# A nanobody against a PqqD family chaperone

A phenylalanine lies among the polar side chains of a helix on our target, the PqqD family peptide modification chaperone from Shimazuella. Beside that helix runs a strand whose backbone offers hydrogen bonds. All structures and binding outcomes here are computed estimates, and none has been measured.

Target sequence: MSYQLHPEVKWSEVQGDHSLLDKRTGEYFGLNRTGGIVFTSLLTSKSDPEALDLVAKALHAPMEAVESMFHSFRDELLEKEILIQPKIRE

Starting nanobody: QVQLVESGGGLVQAGGSLRLSCAASRRSISFYNMAWFRQAPGKEREFVAKISADGGSTTYGDSVKGRFTISRDNAEYLVYLQMDSLKPEDTAVYYCAARHPFLVGPRSDYFDYWGQGTQVTVSS

Co-folded model of the target and the binder:
Amino acid sequence: MSYQLHPEVKWSEVQGDHSLLDKRTGEYFGLNRTGGIVFTSLLTSKSDPEALDLVAKALHAPMEAVESMFHSFRDELLEKEILIQPKIRE
Amino acid sequence: QVQLVESGGGLVQAGGSLRLSCAASRRSISFYNMAWFRQAPGKEREFVAKISADGGSTTYGDSVKGRFTISRDNAEYLVYLQMDSLKPEDTAVYYCAARHPFLVGPRSDYFDYWGQGTQVTVSS
């Protein structure tokens, strides 16, 4: 199941620079290049394996070399509730 | 979730040493930039030291350079602050902090996760 941007988070991209505003807290921050790749891959993919493959391809690296950092940042995005997963029920 | 707990604070005479520890409770902190800050009563919080996620880059505040050493043990999810040649001016509550390296701004010393702090008191 894909991830979604939390409704209260505003995302903007200008020339590859990603900025996020969390309206719940007033926090405003950017993503570095690798963070932007992981973030966009999670939002555009149907599953974690698909997102991981996109990240590996974008970084020109084998999947094994990027897997741990991919999971680390995915977990951070979920911890801050920047990304959410819709529950699959009923 | 990232939860941080400091330990190792206490009372020590000037010229003495202490080692502070910061433990992460549930997630691998090995992918996070980590830092120590301190705050004395009536003063603003002061940057003490930071260490990159891979341990390859360390930075120190001017007031502690040469006396304090930050290190990390990612296998045990621990970060340390070795404090040598302690002075009464080092008396403060010391805080461990963390930030994921892919998040940028608003400042270079901005951190998302903070411990509750541990008191260090240096008597003259």

The phenylalanine is target F73, with acidic E76 nearby. The nanobody's CDR3 covers F73 and pairs with the backbone of target G30 and N32, while CDR1 rests along the helix. Numbering is sequential along each chain, with no antibody scheme. Every substitution is in the binder, and each mutant is compared with the parent, the best design so far.

## CDR3 and its aromatic neighbours

Q: The first mutant combines R27G, Y32F, F102L and Y110G. Binder R27 has no steady partner, Y32 hydrogen-bonds to target E76, and Y110 to target E27. F102 packs against target N32, T34, G35, M69 and F73. If built, would this mutant outbind the parent?

A: Probably not; it is predicted to fall short. Both hydrogen bonds go with the tyrosine hydroxyls, and L102 keeps its backbone bond to N32 but stops packing there. Any of these losses could contribute.

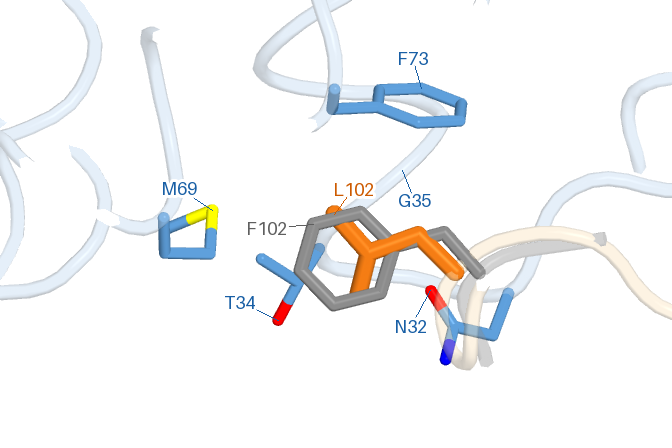
F102L beside target N32, T34, G35, M69 and F73, with the old side chain gray, the new one orange and target residues blue. Throughout, dashed lines are the polar contacts of just the one model drawn; only those that persist from model to model count as bonds in the text.

Q: Take Y110D alone, replacing the tyrosine bonded to target E27. Is the binder likely to become stickier?

A: No, it is predicted to be far less sticky, and no reliable pose emerges. Swapping a hydrogen-bond donor for an acid near E27 plausibly adds repulsion.

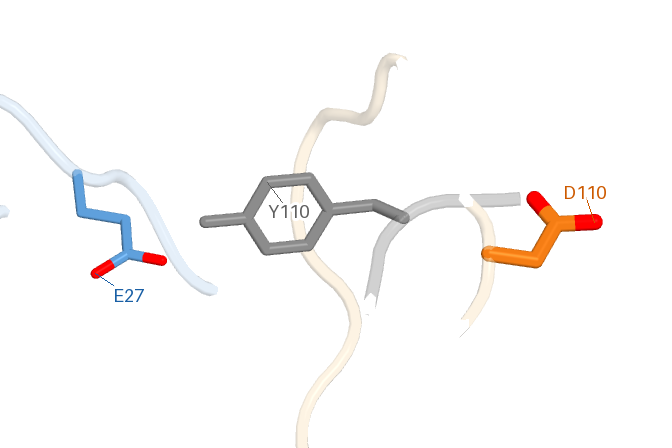
Y110D near target E27.

Q: R107S removes a CDR3 arginine that has no steady target contact. Does it compromise recognition?

A: No, predicted recognition improves, and this mutant becomes the parent. Serine makes no steady contact either, so the contacts leave the gain unexplained.

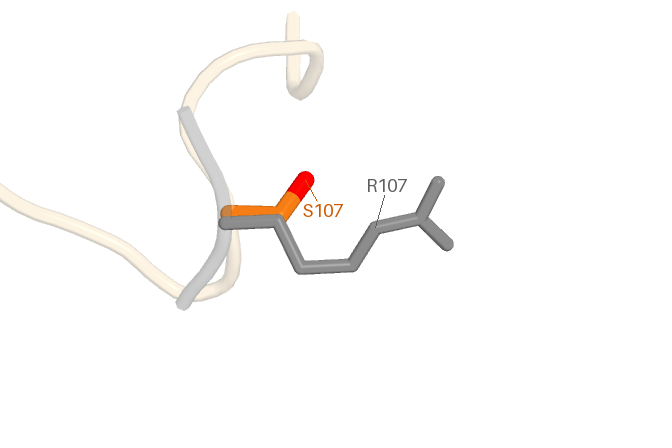
R107S, with no target residue close enough to draw.

Q: Now combine Y32F, R99L, F102Y and Y110E. Binder Y32 bonds to target E76, R99 sits near the like-charged target K80, F102 nestles by M69 and F73, and Y110 now only grazes E27. Does the binder become less sticky?

A: Yes, much less by prediction, with no dependable placement. A hydroxyl may fit poorly in the F102 pocket, but four substitutions share the responsibility.

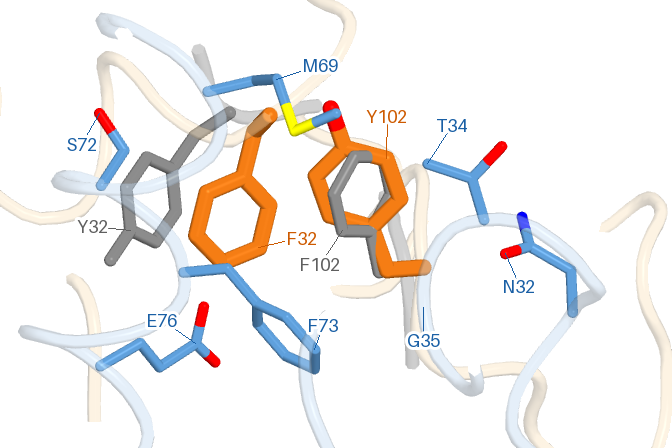
F102Y and Y32F with target N32, T34, G35, M69, S72, F73 and E76.

Q: Y32G, F102Y and D112T alter the E76 partner, the pocket residue, and an aspartate that pairs with target K80 while lying near acidic E27 and E76. What binding outcome should we expect?

A: Probably greatly diminished binding; the pose is uncertain. Glycine cannot supply the tyrosine's hydrogen bond, nor threonine the salt bridge, and either may matter alongside F102Y.

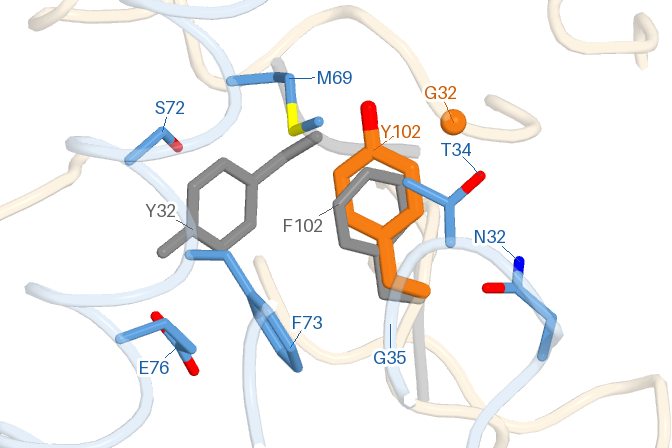
F102Y and Y32G with target N32, T34, G35, M69, S72, F73 and E76.

## Along the target strand

Q: Consider P101V, G105N, P106G and Y110W. The backbone of binder P101 bonds to target N32, while G105, P106 and Y110 brush target F29, Y28 and E27, respectively. Would this be a gain or a loss for binding?

A: A predicted loss. V101 keeps the backbone bond, N105 skims Y28 and F29, G106 loses touch, and W110 packs on F29. Removing two prolines may loosen the loop more than the new packing repays.

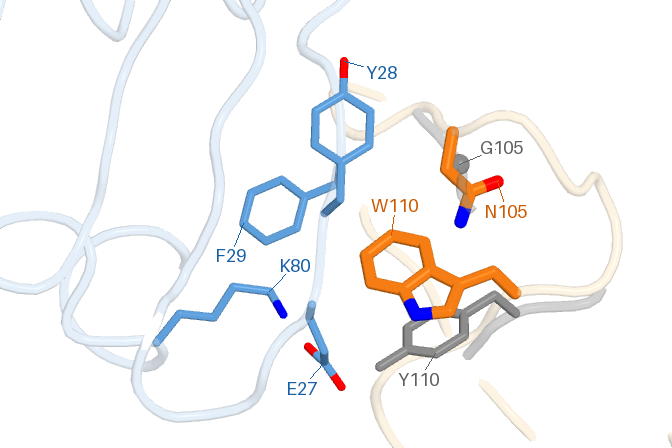
Y110W and G105N beside target E27, Y28, F29 and K80.

Q: S30K, L103I and Y110E change a serine with no steady partner, a leucine lying on target F29, F73 and K80, and the tyrosine near E27. Would this mutant beat the parent?

A: Probably not; modelled binding is weaker. I103 keeps the leucine's contacts and adds E76, while K30 and E110 find no partner. Binder F31 slips off target M69, and V104 off N32. The pose survives, so an acid at 110 does not always abolish it, though it may still cost something.

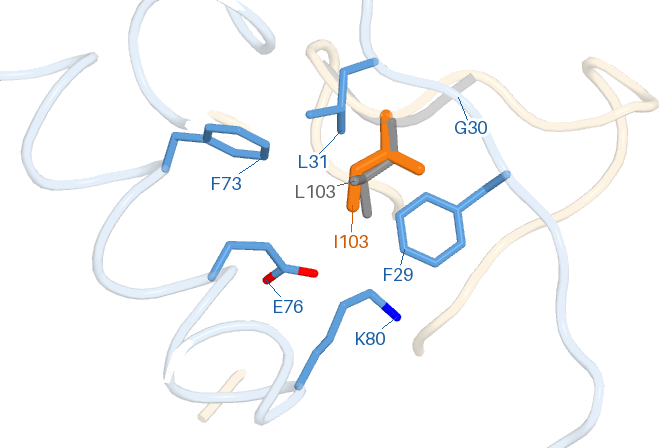
L103I among target F29, G30, L31, F73, E76 and K80.

Q: F102G, G105R and P106I replace the pocket phenylalanine and two residues lightly touching target F29 and Y28. Is the binder likely to be stickier?

A: No, likely far less sticky, with no convincing computed pose. Glycine would leave the pocket empty, a plausible cause, though it is not tested alone.

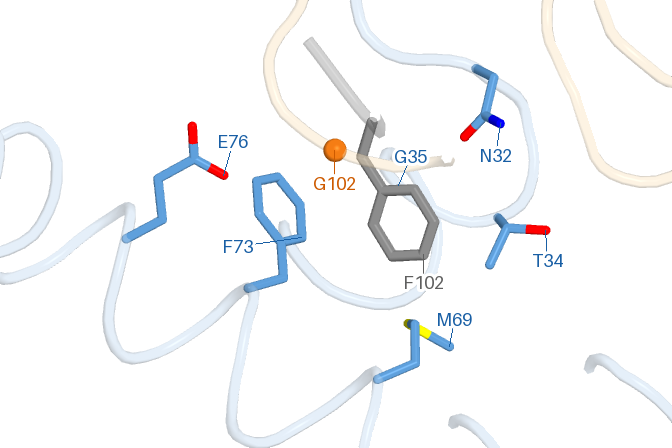
F102G with target N32, T34, G35, M69, F73 and E76.

Q: Next come F31W, P101E, V104L and G105R. Binder F31 rests on target S68, M69 and S72. P101 and V104 make backbone bonds to N32 and G30, and G105 skims F29. Is recognition compromised?

A: No, it is predicted to improve, and all four carry forward. W31 adds a hydrogen bond to S68, presumably through its ring NH, and E101 and L104 preserve the backbone bonds. R105 packs on F29 and forms a salt bridge with E27, despite nearby K80. Binder L103 also reaches E76. The new polar contacts may explain the gain, but none is isolated.

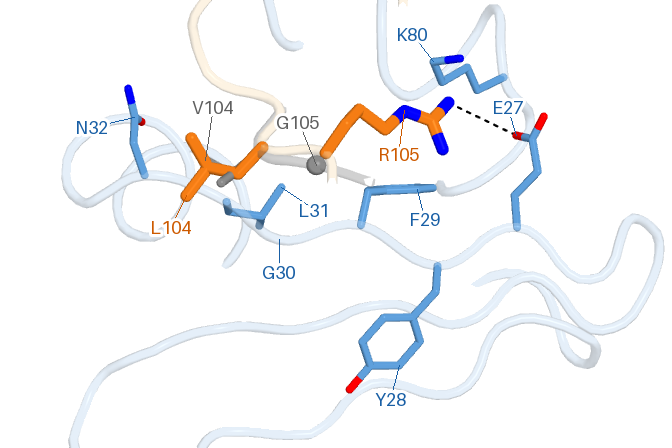
V104L and G105R along target E27, Y28, F29, G30, L31, N32 and K80.

## The helix face and the strand beside it

Q: S30E and M34V alter CDR1 residues without steady contacts, and L103I alters the leucine against target F29, F73, E76 and K80. Does the binder become less sticky?

A: No, it is predicted to become stickier, giving us a new parent. E30 hydrogen-bonds to target S68, V34 stays out of contact, and I103 keeps all but E76. L103I has now appeared in both a losing and a winning mutant, so its own effect is unresolved.

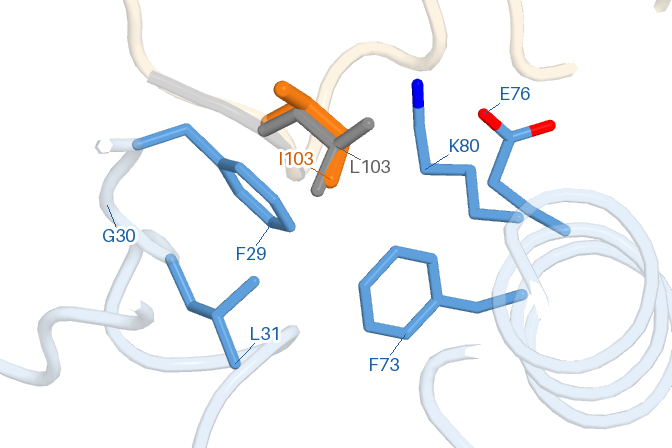
L103I with target F29, G30, L31, F73, E76 and K80.

Q: Binder H100 bonds to target S72 and packs on F73 and E76, R105 pairs with E27, and Y110 grazes that same glutamate. What do we expect from H100V, R105V and Y110L?

A: Probably much weaker binding, and the complex cannot be modelled with confidence. All three new side chains are nonpolar, so losing the hydrogen bond and salt bridge is a reasonable explanation.

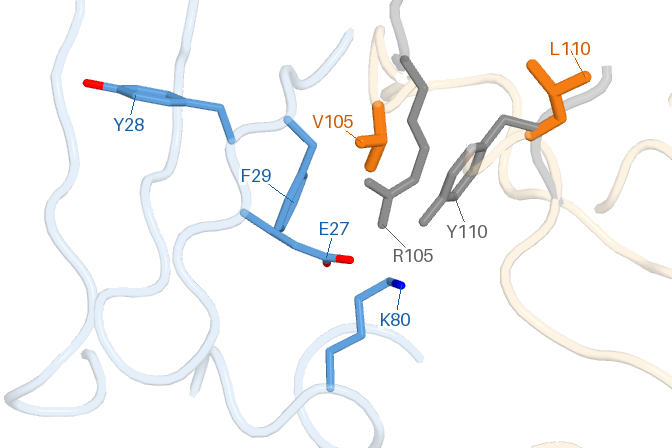
R105V and Y110L laid onto the earlier design's pose, near target E27, Y28, F29 and K80.

Q: Y32S keeps a hydroxyl but removes the ring that packs on target E76 and positions a hydrogen bond to it. Gain or loss?

A: A large predicted loss. S32 makes no steady contact, and binder I103 loses target K80. Serine seems too short to reach E76, so a hydroxyl alone does not suffice.

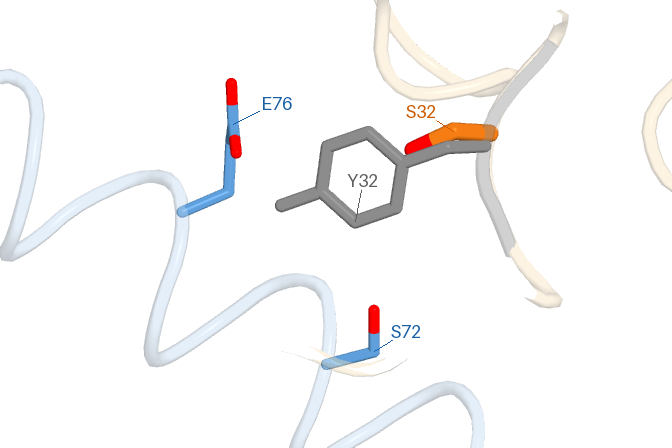
Y32S near target S72 and E76.

Q: Binder L104 pairs its backbone with target G30 and packs on G30, L31 and N32. Would an L104I mutant outbind the parent?

A: Probably not; they are predicted to be about even, and leucine stays. Isoleucine makes the same contacts. A backbone bond plausibly tolerates this small change in side-chain shape.

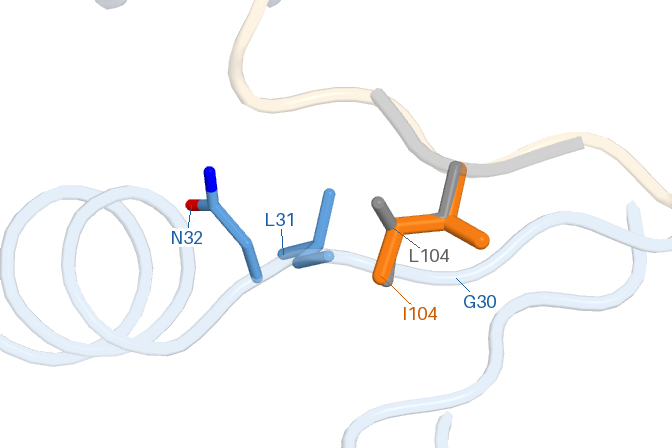
L104I against target G30, L31 and N32.

Q: E30V, F102Y and Y113H change the partner of target S68, the pocket residue, and a tyrosine that bonds to E76 and packs on E76 and E79. Is the binder likely to be stickier?

A: No, it is expected to be far less sticky, without a trustworthy pose. All three F102Y mutants fare this way, which suggests a pocket unsuited to tyrosine, although each carries other substitutions.

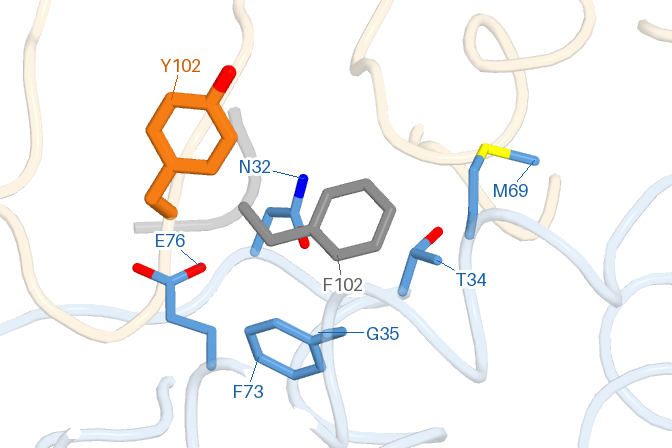
F102Y with target N32, T34, G35, M69, F73 and E76.

Q: H100F, R105Y and D112W put aromatic rings in place of the polar partners of target S72, E27 and K80. Do they compromise recognition?

A: Yes, severely, by prediction. F100 packs on S72, F73 and E76 without the hydrogen bond, Y105 only brushes Y28 and F29, and W112 finds no partner. Both salt bridges vanish, and binder I103 leaves K80. Bulk apparently cannot replace these polar pairings.

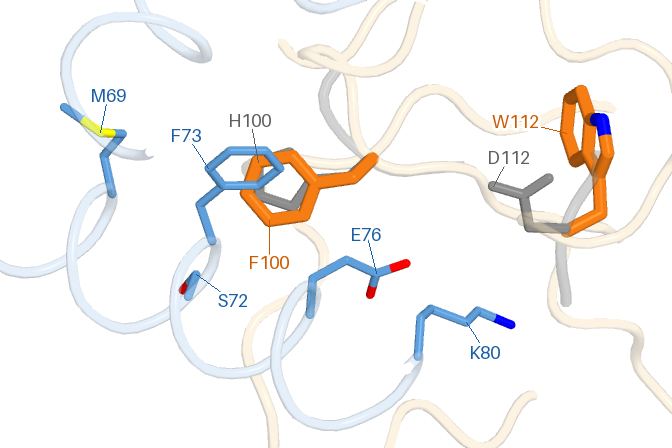
H100F and D112W with target M69, S72, F73, E76 and K80.

Q: With F102S, D112N and Y113W, we replace the pocket ring, the acid paired with target K80, and the tyrosine bonded to E76. Does the binder become less sticky?

A: Yes, far less in the calculation, which settles on no clear pose. Serine probably underfills the pocket and asparagine lacks the charge, but their effects cannot be separated from Y113W.

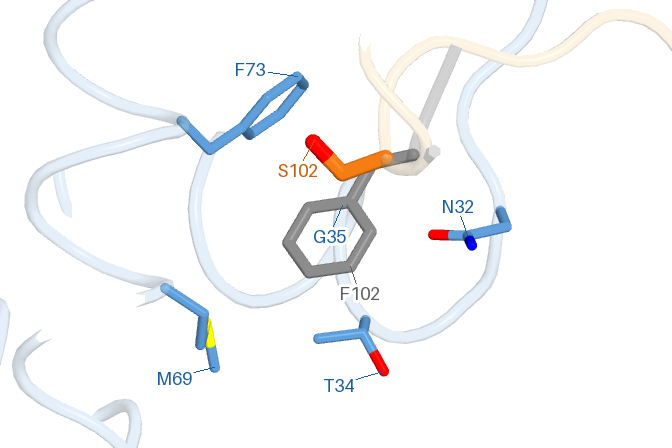
F102S laid onto the earlier design's pose, beside target N32, T34, G35, M69 and F73.

Q: Binder I103 lies against target F29, F73 and K80. What is the expected outcome of I103T?

A: Probably sharply diminished binding, with no secure pose. Threonine is branched like isoleucine but smaller and polar, which likely suits two phenylalanine neighbours poorly.

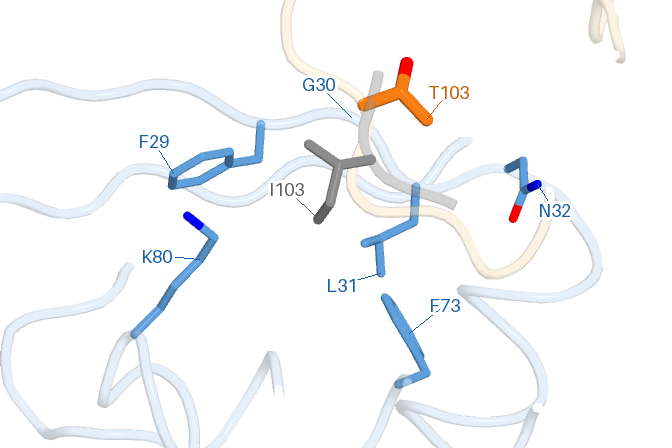
I103T among target F29, G30, L31, N32, F73 and K80.

## The whole interface

The best design carries S30E, F31W, M34V, P101E, L103I, V104L, G105R and R107S. Its interface is confidently modelled, and its predicted binding is far better than the starting nanobody's.

Final nanobody: QVQLVESGGGLVQAGGSLRLSCAASRRSIEWYNVAWFRQAPGKEREFVAKISADGGSTTYGDSVKGRFTISRDNAEYLVYLQMDSLKPEDTAVYYCAARHEFILRPSSDYFDYWGQGTQVTVSS

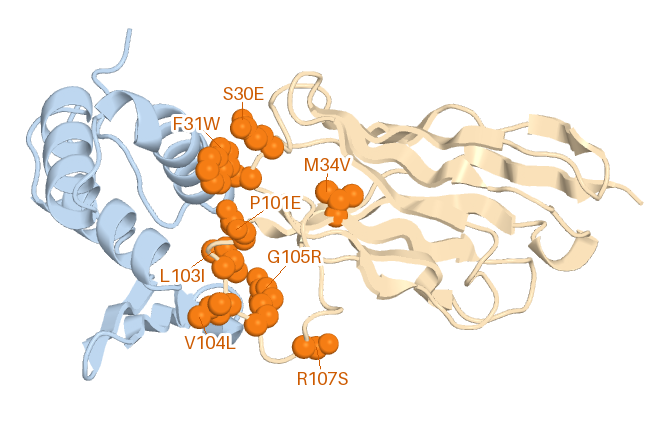
The final complex, with the target pale blue, the binder pale orange and side chains that differ from the start as orange spheres.

The predictions favor a hydrophobic centre: phenylalanine at binder 102 against target M69 and F73, and isoleucine or leucine at 103 against F29 and F73. Binder 101, 102 and 104 hold the backbone bonds to target N32 and G30, with leucine and isoleucine equally acceptable at 104.

Around that centre, they favor matched polar partners. Binder Y32 and Y113 reach target E76, H100 meets S72, and E30 and W31 meet S68, while R105 and D112 pair with target E27 and K80. Of these, only Y32 is tested alone.

They argue against shortening binder 32 to serine, making 103 small and polar, or placing aspartate at 110. Less certainly, because the substitutions come in groups, they discourage tyrosine or small residues at 102 and trading the salt bridges for uncharged bulk.